# Changing an antibody against YtxJ

A lysine on a helix of the target reaches between the antibody's two chains, where aspartate and asparagine side chains meet its charged tip. The target is the bacillithiol system protein YtxJ from Cytophagales, and the binder is an antibody Fv. All structures here are computed, and each outcome is a predicted difference in binding rather than a measurement.

Target sequence: MSYPLNWKSLDTIEEFDRLVETSRDKPALIFKHRPSSPESTHALQTLEADWSISPENLDLYMVDVMKDKDVAEAVTDMAGVINEYPQVLLFADGVTMYDESREMISVKKIKLALKIINRTFKWMETRV

Starting antibody: VH: QVQLVQSGAEVKKPGSSVKVSCKASGGIFSHDLIHWVRQAPGQGLEWMGEIYPRFDIIDYNQRFKGRVTITADESTSTAYMELSSLRSEDTAVYYCARSDNYGEDDYLDIWGQGTLVTVSS VL: DIVMTQTPLSLSVTPGQPASISCRSSQSPLDILGFINLHWYLQKPGQSPQLLIYEEKPRASGVPDRFSGSGSGTDFTLKISRVEAEDVGVYYCMQSELLPFTFGQGTKLEIK

Predicted starting complex, target first:
Amino acid sequence: MSYPLNWKSLDTIEEFDRLVETSRDKPALIFKHRPSSPESTHALQTLEADWSISPENLDLYMVDVMKDKDVAEAVTDMAGVINEYPQVLLFADGVTMYDESREMISVKKIKLALKIINRTFKWMETRV
Amino acid sequence: QVQLVQSGAEVKKPGSSVKVSCKASGGIFSHDLIHWVRQAPGQGLEWMGEIYPRFDIIDYNQRFKGRVTITADESTSTAYMELSSLRSEDTAVYYCARSDNYGEDDYLDIWGQGTLVTVSS
Amino acid sequence: DIVMTQTPLSLSVTPGQPASISCRSSQSPLDILGFINLHWYLQKPGQSPQLLIYEEKPRASGVPDRFSGSGSGTDFTLKISRVEAEDVGVYYCMQSELLPFTFGQGTKLEIK
């Protein structure tokens, strides 16, 4: 089953702070995107083509790293990772639980990270 | 190539505790889940718990709740399992095992050599 | 807990003949994310368990193609097309769908 992707723009530090707090109840994925980058656009297209995660299980956010540099820096500063693009970060329980960059970004890896985190925190319903 | 090397065999009295170490080499320790599995003599395999060292996420089999503590030290690439209030039924070989957590699998692909723990009065 | 039930518990096979081991889970190991969380291990005498088959069908690195996995719903099968002496040991299925991870009771394979 495929699911429509609805990326929410993450435009301000206040929105990022709110995302971190709401991640205590439901995980959130941030895609750090540079729209002028062919590599970044390709990674986004690949995620969208392969996407199979229900919106009930994961909130999706996008940061334009050129337009909103302050938000992009805040995200990576909190996560303690190198600021890159394309880059995905998975927030759960108020912290960063997974990150991946460039050609290593894939839906399968995001799904496995969610599965592992859900074993501890139990946000997602089991089948049946 | 990834290897898991465990501490040596131990003989313990009932009511005491044992701490088994599992040192990883040849990989990125913080990106792996380290699991603990035991096997009583002549019996099957029993999963005890797991740790994801990068985020210090720990899950236990509830059968051992209150008696098992799993920890990891990233600086030495070593995971530990401590089992307290030992009983004769805890006599078993204790294995550590890993799953490759680069987002590709959730199965135990590399196993340590096992540590025999004998609990006798 | 998900209960994994293996049959048979013991199997004696003439070299070169096929072997088949069944594993039934008390609920489907197919997760909401689409993983089939059913794996097969072999523990040879005096050794640690080793991975044979992961996620129902793919073989682990170095595992000969005479080993194959199949399944549907809650019923899974490991087949050995031609048993060799090195295949002696105890075979376990394992589910990683829900915590705690659970193993079947094991199937001991012996050579006649």
């Amino acid at each position: 089953m495929s699911y429509p992707l609805n990326w929410k723009s993450l435009d301000t530090i206040e929105e990022f702070d709110r995302l971190v707090e709401t991640s205590r109840d439901k995980p959130a994925l941030i895609f750090k995107h540079r729209p002028s980058s062919p590599e970044s656009t390709h990674a986004l297209q690949t995620l969208e083509a392969d996407w199979s995660i229900s919106p009930e299980n994961l909130d999706l956010y996008m940061v334009d790293v050129m337009k909103d540099k302050d938000v992009a820096e805040a995200v990576t500063d909190m996560a303690g990772v190198i600021n890159e693009y394309p880059q995905v970060l998975l927030f759960a329980d108020g912290v960063t639980m997974y990150d991946e960059s460039r050609e290593m970004i894939s839906v399968k890896k995001i799904k496995l990270a969610l599965k592992i985190i859900n074993r501890t925190f139990k946000w997602m319903e089991t089948r049946v | 190539q990834v290897q898991l090397v465990q501490s040596g065999a131990e003989v313990k009295k009932p009511g005491s505790s044992v701490k088994v170490s599992c040192k990883a080499s040849g990989g990125i320790f913080s990106h792996d889940l380290i699991h603990w599995v035991r096997q009583a003599p002549g019996q099957g395999l029993e999963w005890m718990g797991e740790i994801y060292p990068r985020f210090d996420i720990i899950d236990y089999n509830q059968r051992f709740k209150g008696r098992v503590t799993i920890t990891a030290d990233e600086s030495t690439s070593t995971a530990y399992m401590e089992l307290s209030s030992l009983r004769s039924e805890d006599t078993a070989v204790y294995y550590c095992a890993r799953s490759d957590n680069y987002g590709e699998d959730d199965y135990l692909d590399i196993w340590g050599q096992g540590t025999l723990v004998t609990v006798s009065s | 807990d998900i209960v994994m039930t293996q049959t048979p518990l013991s199997l004696s096979v003439t070299p070169g003949q096929p072997a088949s081991i069944s594993c039934r889970s008390s609920q489907s190991p197919l997760d909401i994310l689409g993983f089939i969380n059913l794996h097969w291990y072999l523990q040879k005498p005096g050794q640690s368990p080793q991975l044979l088959i992961y996620e129902e069908k793919p073989r682990a690195s170095g595992v000969p193609d005479r080993f194959s996995g199949s399944g549907s719903g809650t019923d899974f099968t490991l087949k050995i097309s031609r048993v060799e002496a090195e295949d002696v040991g105890v075979y376990y299925c394992m589910q990683s769908e829900l915590l705690p991870f659970t193993f079947g009771q094991g199937t001991k394979l012996e050579i006649k």

HC and LC mark the antibody's heavy and light chains, and residues with neither label belong to the target. Numbering is sequential along each chain, not by an antibody scheme.

At the start, that lysine, Lys115, forms salt bridges with HC Asp106 and LC Asp31 and a hydrogen bond with LC Asn37. Nearby, Arg119 pairs with HC Glu50 and HC Asp106, while CDR-H2 lies against the strand from Thr96 to Asp99.

## 1. LC Ser96Leu

What happens when leucine replaces this small polar residue in CDR-L3?

Result: The mutant is predicted to bind far better than the starting antibody. The serine only grazes Lys115, and the leucine only grazes Lys115 and Arg119, so direct contact explains little. Elsewhere, HC Asn101 meets Ile116, HC Tyr102 hydrogen-bonds to Asp99 and LC Gln27 to Arg127, although LC Asp31 loses its salt bridge. The leucine may help by reseating the surrounding loops. This change is carried forward, and each later mutant is built on and compared with the best design so far.

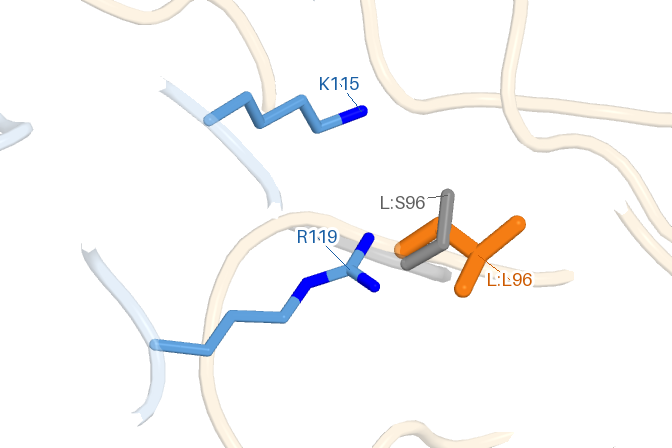
LC Ser96Leu beside Lys115 and Arg119, with the old side chain gray, the new one orange and target residues blue. Throughout, dashed lines are the polar contacts of just the one model drawn; only those that persist from model to model count as bonds in the text.

## 2. LC Phe101Pro

How does proline fare in place of this CDR-L3 aromatic?

Result: There is a predicted loss. Phenylalanine rests against Arg119, whereas proline keeps no lasting contact with the target, and HC Tyr102 loses its bond to Asp99. The ring probably gives arginine's long, flat-tipped side chain a surface that proline cannot supply.

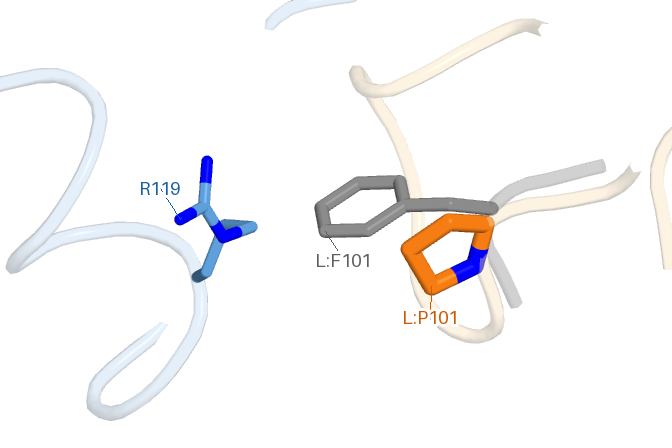
LC Phe101Pro shown with Arg119.

## 3. LC Leu33Gln

What follows when this CDR-L1 leucine becomes polar?

Result: The change is predicted to impair binding severely. Leucine nestles among Lys111, Leu114, Lys115 and Met124, and its backbone hydrogen-bonds to Lys111. Glutamine retains only packing against Lys111, and the antibody shifts on the target. Lysine stems are hydrocarbon, so this patch probably prefers a nonpolar partner despite its charges.

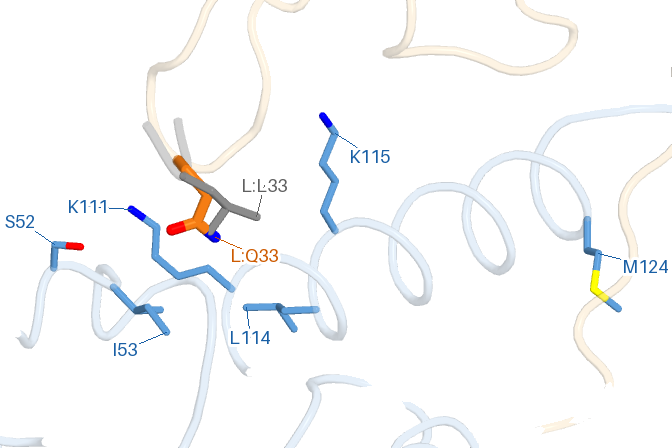
LC Leu33Gln among target residues including Lys111, Leu114, Lys115 and Met124.

## 4. LC Asn37Gln

What does lengthening this CDR-L1 amide by one carbon do?

Result: It brings a large predicted loss. Asparagine hydrogen-bonds to Lys115, but glutamine merely brushes it. The functional group is the same, which suggests that the extra length puts the amide out of position.

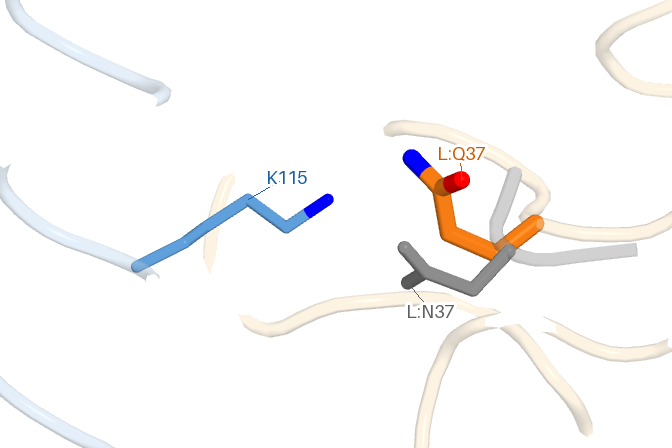
LC Asn37Gln next to Lys115.

## 5. LC Phe101Trp

How does a larger aromatic ring suit this CDR-L3 position?

Result: This mutant is predicted to bind far worse. Both rings lie against Arg119, so that contact does not explain the difference. However, HC Asp59 loses its hydrogen bond to Thr120, and CDR-H3 loses packing against Ile116 and Tyr98. The added bulk may disturb how the heavy chain sits.

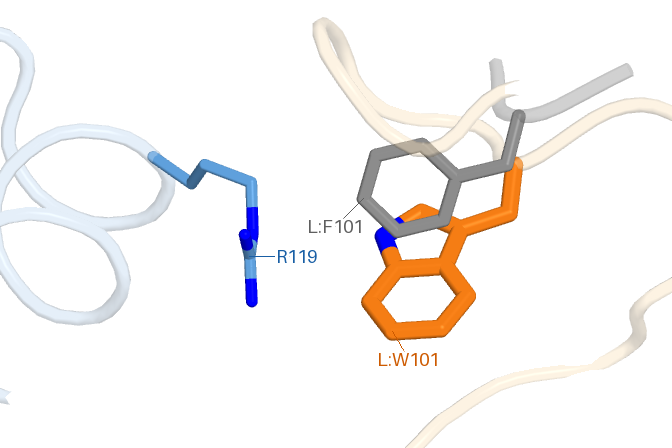
LC Phe101Trp beside Arg119.

## 6. LC Ile32Tyr

What is the effect of trading this branched CDR-L1 side chain for tyrosine?

Result: Binding is predicted to worsen. Isoleucine touches Met124 and Thr126 in the target's C-terminal tail and shares a backbone-to-backbone hydrogen bond with Thr126. Tyrosine keeps Met124 and reaches Asn57 and Asn118, but gives up Thr126. Its new contacts apparently do not repay the lost backbone pairing.

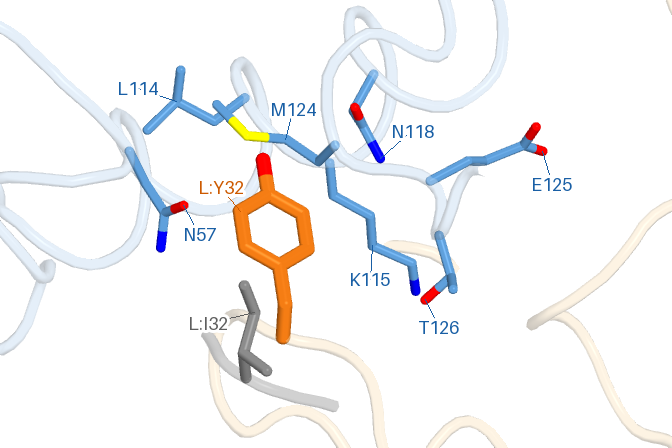
LC Ile32Tyr with target residues including Asn57, Asn118, Met124 and Thr126.

## 7. LC Asp31Ala

What comes of trimming this CDR-L1 acid to a methyl group?

Result: The outcome is a predicted loss. Aspartate leans on Thr126, while alanine has no stable target contact, and CDR-H2 lets go of Thr120. The salt bridge to Lys115 is already absent from the best design so far, so reduced contact with the tail is a likelier cause.

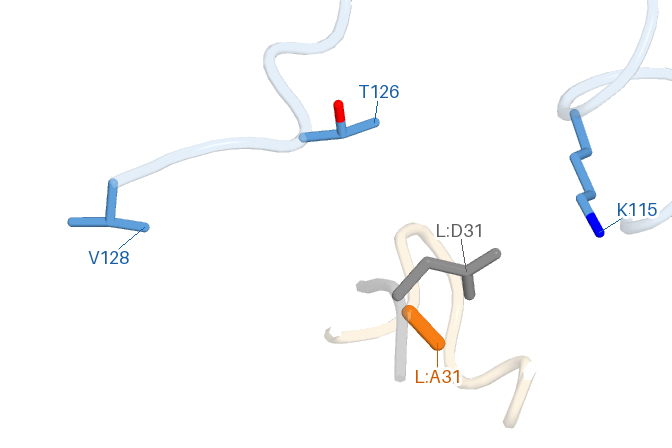
LC Asp31Ala shown with Lys115, Thr126 and Val128.

## 8. LC Asn37Leu

How does a nonpolar residue of similar size compare with this CDR-L1 asparagine?

Result: The leucine mutant is predicted to bind much worse. It lies against Lys115 but cannot accept the hydrogen bond that asparagine does. Together with the glutamine mutant, this suggests that the position needs both a polar group and a particular reach.

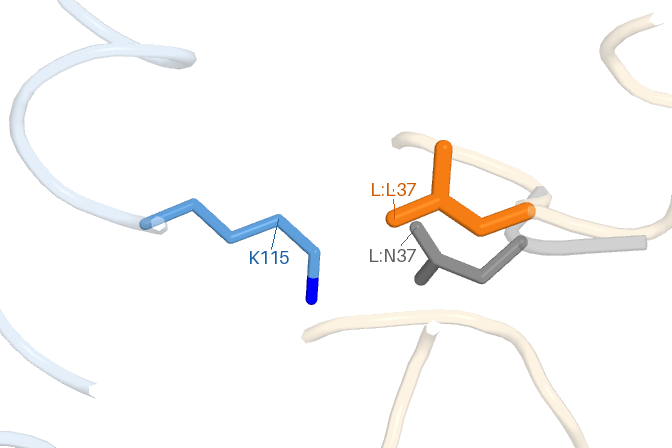
LC Asn37Leu beside Lys115.

## 9. LC Ile32Leu

What happens if only the branch point of this CDR-L1 side chain moves?

Result: The change is predicted to impair binding. Leucine contacts Glu125 and Arg127 instead of Met124 and Thr126. As with tyrosine, the backbone bond to Thr126 disappears. Isoleucine branches close to the main chain, which may keep the loop aligned with the tail.

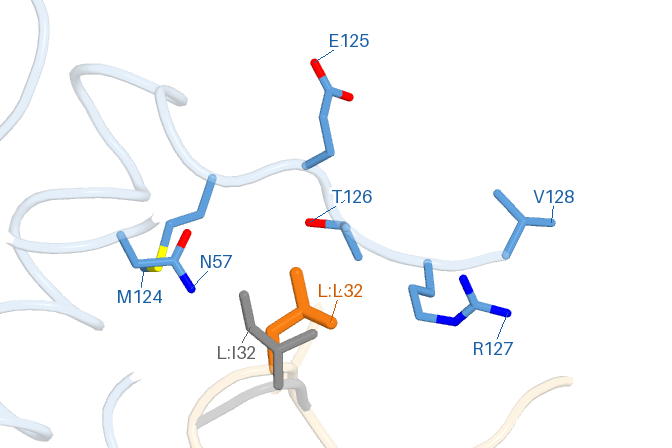
LC Ile32Leu with Asn57 and the stretch from Met124 to Val128.

## 10. HC Glu104Tyr

What does an aromatic residue do in place of this CDR-H3 glutamate?

Result: A large predicted loss follows. Glutamate lies along Lys108 and Lys109, whose charge complements its own. Tyrosine instead contacts Tyr98, Leu112, Ala113 and Ile116 and hydrogen-bonds to the Met97 backbone. Meanwhile HC Leu33, HC Phe55 and HC Ile57 part from Ile116, Thr96 and Met97, respectively. The ring seems to find its place at the expense of existing packing.

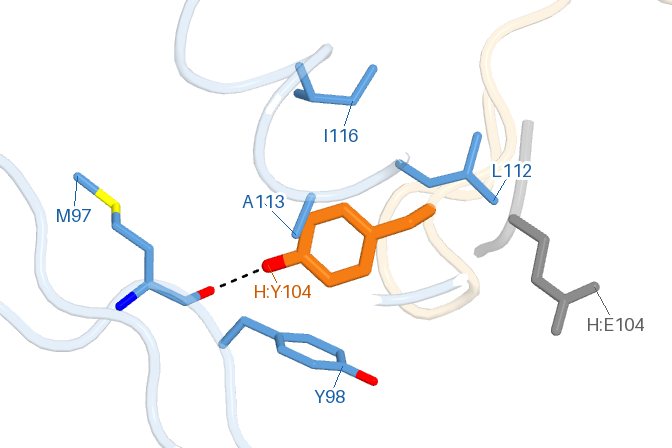
HC Glu104Tyr with Met97, Tyr98, Leu112, Ala113 and Ile116, the previous antibody overlaid on the new pose.

## 11. HC Ile57Ser

How does a small hydroxyl side chain fare at this CDR-H2 position?

Result: The mutant is predicted to bind worse. Isoleucine spans Met97 on the strand and Thr120 on the helix, while serine just skims Thr120. It probably lacks the nonpolar bulk to cover both.

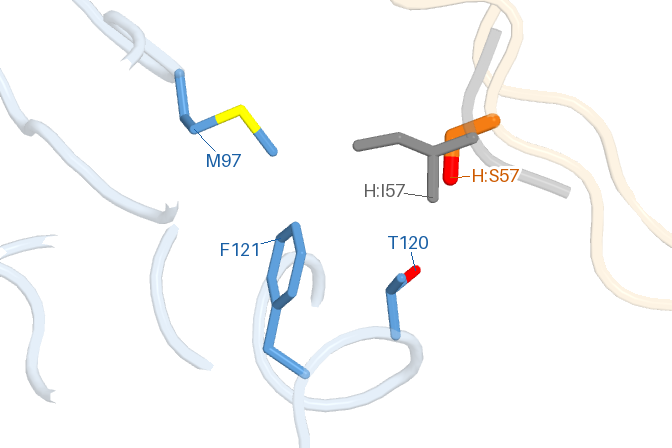
HC Ile57Ser near Met97, Thr120 and Phe121.

## 12. HC Arg54Phe

What follows when a neutral ring replaces this positive charge in CDR-H2?

Result: The exchange gives a predicted loss. Arginine forms a salt bridge with Asp99, but phenylalanine finds no consistent partner on the target. This acidic spot on the strand appears to favor an opposite charge.

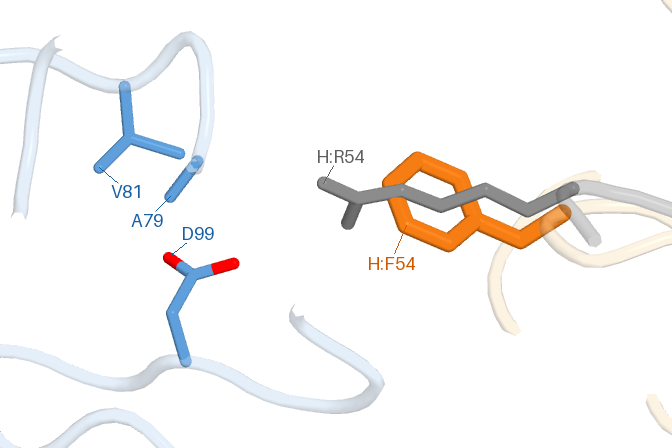
HC Arg54Phe shown with Ala79, Val81 and Asp99.

## 13. LC Leu30Pro

What is the effect of placing proline here in CDR-L1?

Result: It is predicted to impair binding. Leucine touches Val128 at the end of the tail, and proline loses that contact. HC Ile57 also separates from Met97 and Thr120. Shorter reach or a more constrained backbone could be responsible.

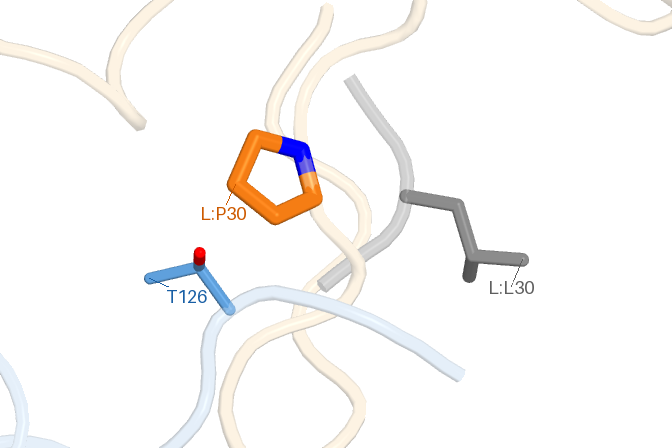
LC Leu30Pro with Thr126, the previous antibody overlaid on the new pose.

## 14. HC Asn101Tyr

What happens when this CDR-H3 amide gives way to tyrosine?

Result: There is a predicted gain, and the change is carried forward. Asparagine touches only Ile116. Tyrosine adds Tyr98, Ala113 and Ile117, plus a hydrogen bond to the Met97 backbone, although HC Ile57 and HC Glu104 lose some packing. A ring with a polar tip seems suited to this largely nonpolar surface between strand and helix. HC Glu104Tyr reaches much the same surface with a large predicted loss, so the position that delivers the ring probably matters.

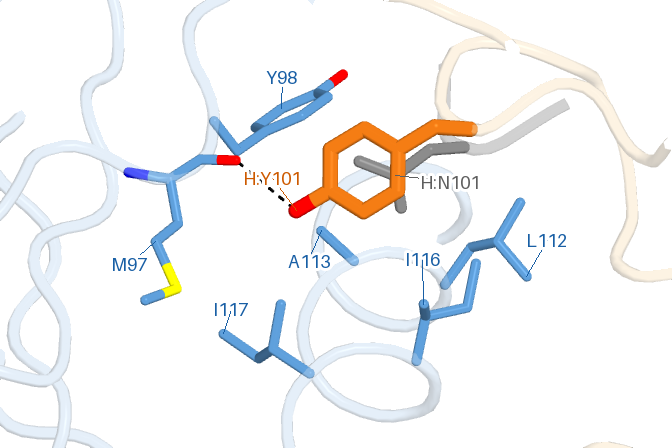
HC Asn101Tyr among Met97, Tyr98, Leu112, Ala113, Ile116 and Ile117.

## 15. HC Tyr52Val

How does a compact valine compare with this CDR-H2 tyrosine?

Result: The change is predicted to improve binding and is kept. Tyrosine has no settled target contact, and valine only just reaches Ile116. Around it, HC Phe55 gains Tyr98, HC Ile57 regains Met97 and HC Asp59 meets Arg119, while HC Asp106 and LC Phe35 shed some packing. Removing the ring may let its CDR-H2 neighbors settle closer.

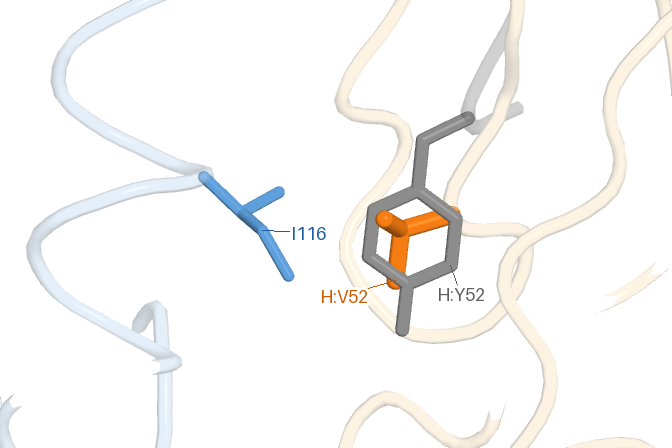
HC Tyr52Val next to Ile116.

## The best design and what the target wants

The best design overall combines LC Ser96Leu, HC Asn101Tyr and HC Tyr52Val. It is predicted to bind far better than the start, and its interface is modelled with confidence.

Final antibody: VH: QVQLVQSGAEVKKPGSSVKVSCKASGGIFSHDLIHWVRQAPGQGLEWMGEIVPRFDIIDYNQRFKGRVTITADESTSTAYMELSSLRSEDTAVYYCARSDYYGEDDYLDIWGQGTLVTVSS VL: DIVMTQTPLSLSVTPGQPASISCRSSQSPLDILGFINLHWYLQKPGQSPQLLIYEEKPRASGVPDRFSGSGSGTDFTLKISRVEAEDVGVYYCMQLELLPFTFGQGTKLEIK

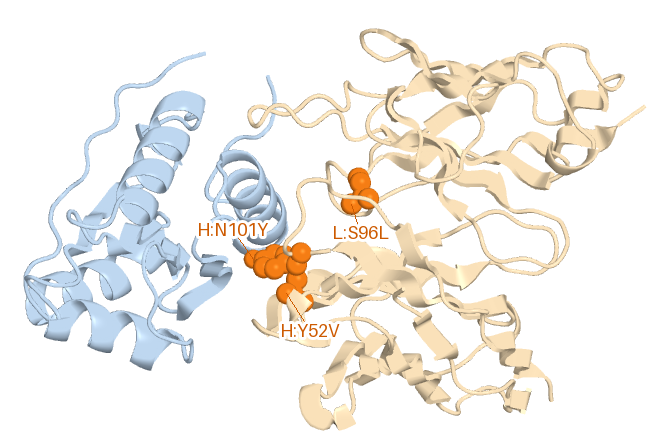
The whole final complex, with the target pale blue, the antibody pale orange and the side chains that differ from the start as orange spheres.

Along the basic helix, the predictions favor a short amide at LC 37 for Lys115, leucine at LC 33 against the lysine stems, and phenylalanine at LC 101 against Arg119. Acids at HC 50 and HC 104 to 106 complement the helix's charge, though only HC 104 is varied here. Leucine is preferred to serine at LC 96, probably for indirect reasons.

Toward the strand, they favor tyrosine at HC 101, arginine at HC 54 for Asp99, nonpolar bulk at HC 57 and a compact residue at HC 52. Along the tail, they favor keeping LC Leu30, LC Asp31 and LC Ile32, with its backbone bond to Thr126.

The predictions argue against proline at LC 30 or LC 101, polar replacements at LC 33 or HC 57, and added aromatic bulk at LC 32, LC 101, HC 54 or HC 104. Even conservative changes at LC 32 and LC 37 bring predicted losses, apparently because their hydrogen bonds depend on exact shape.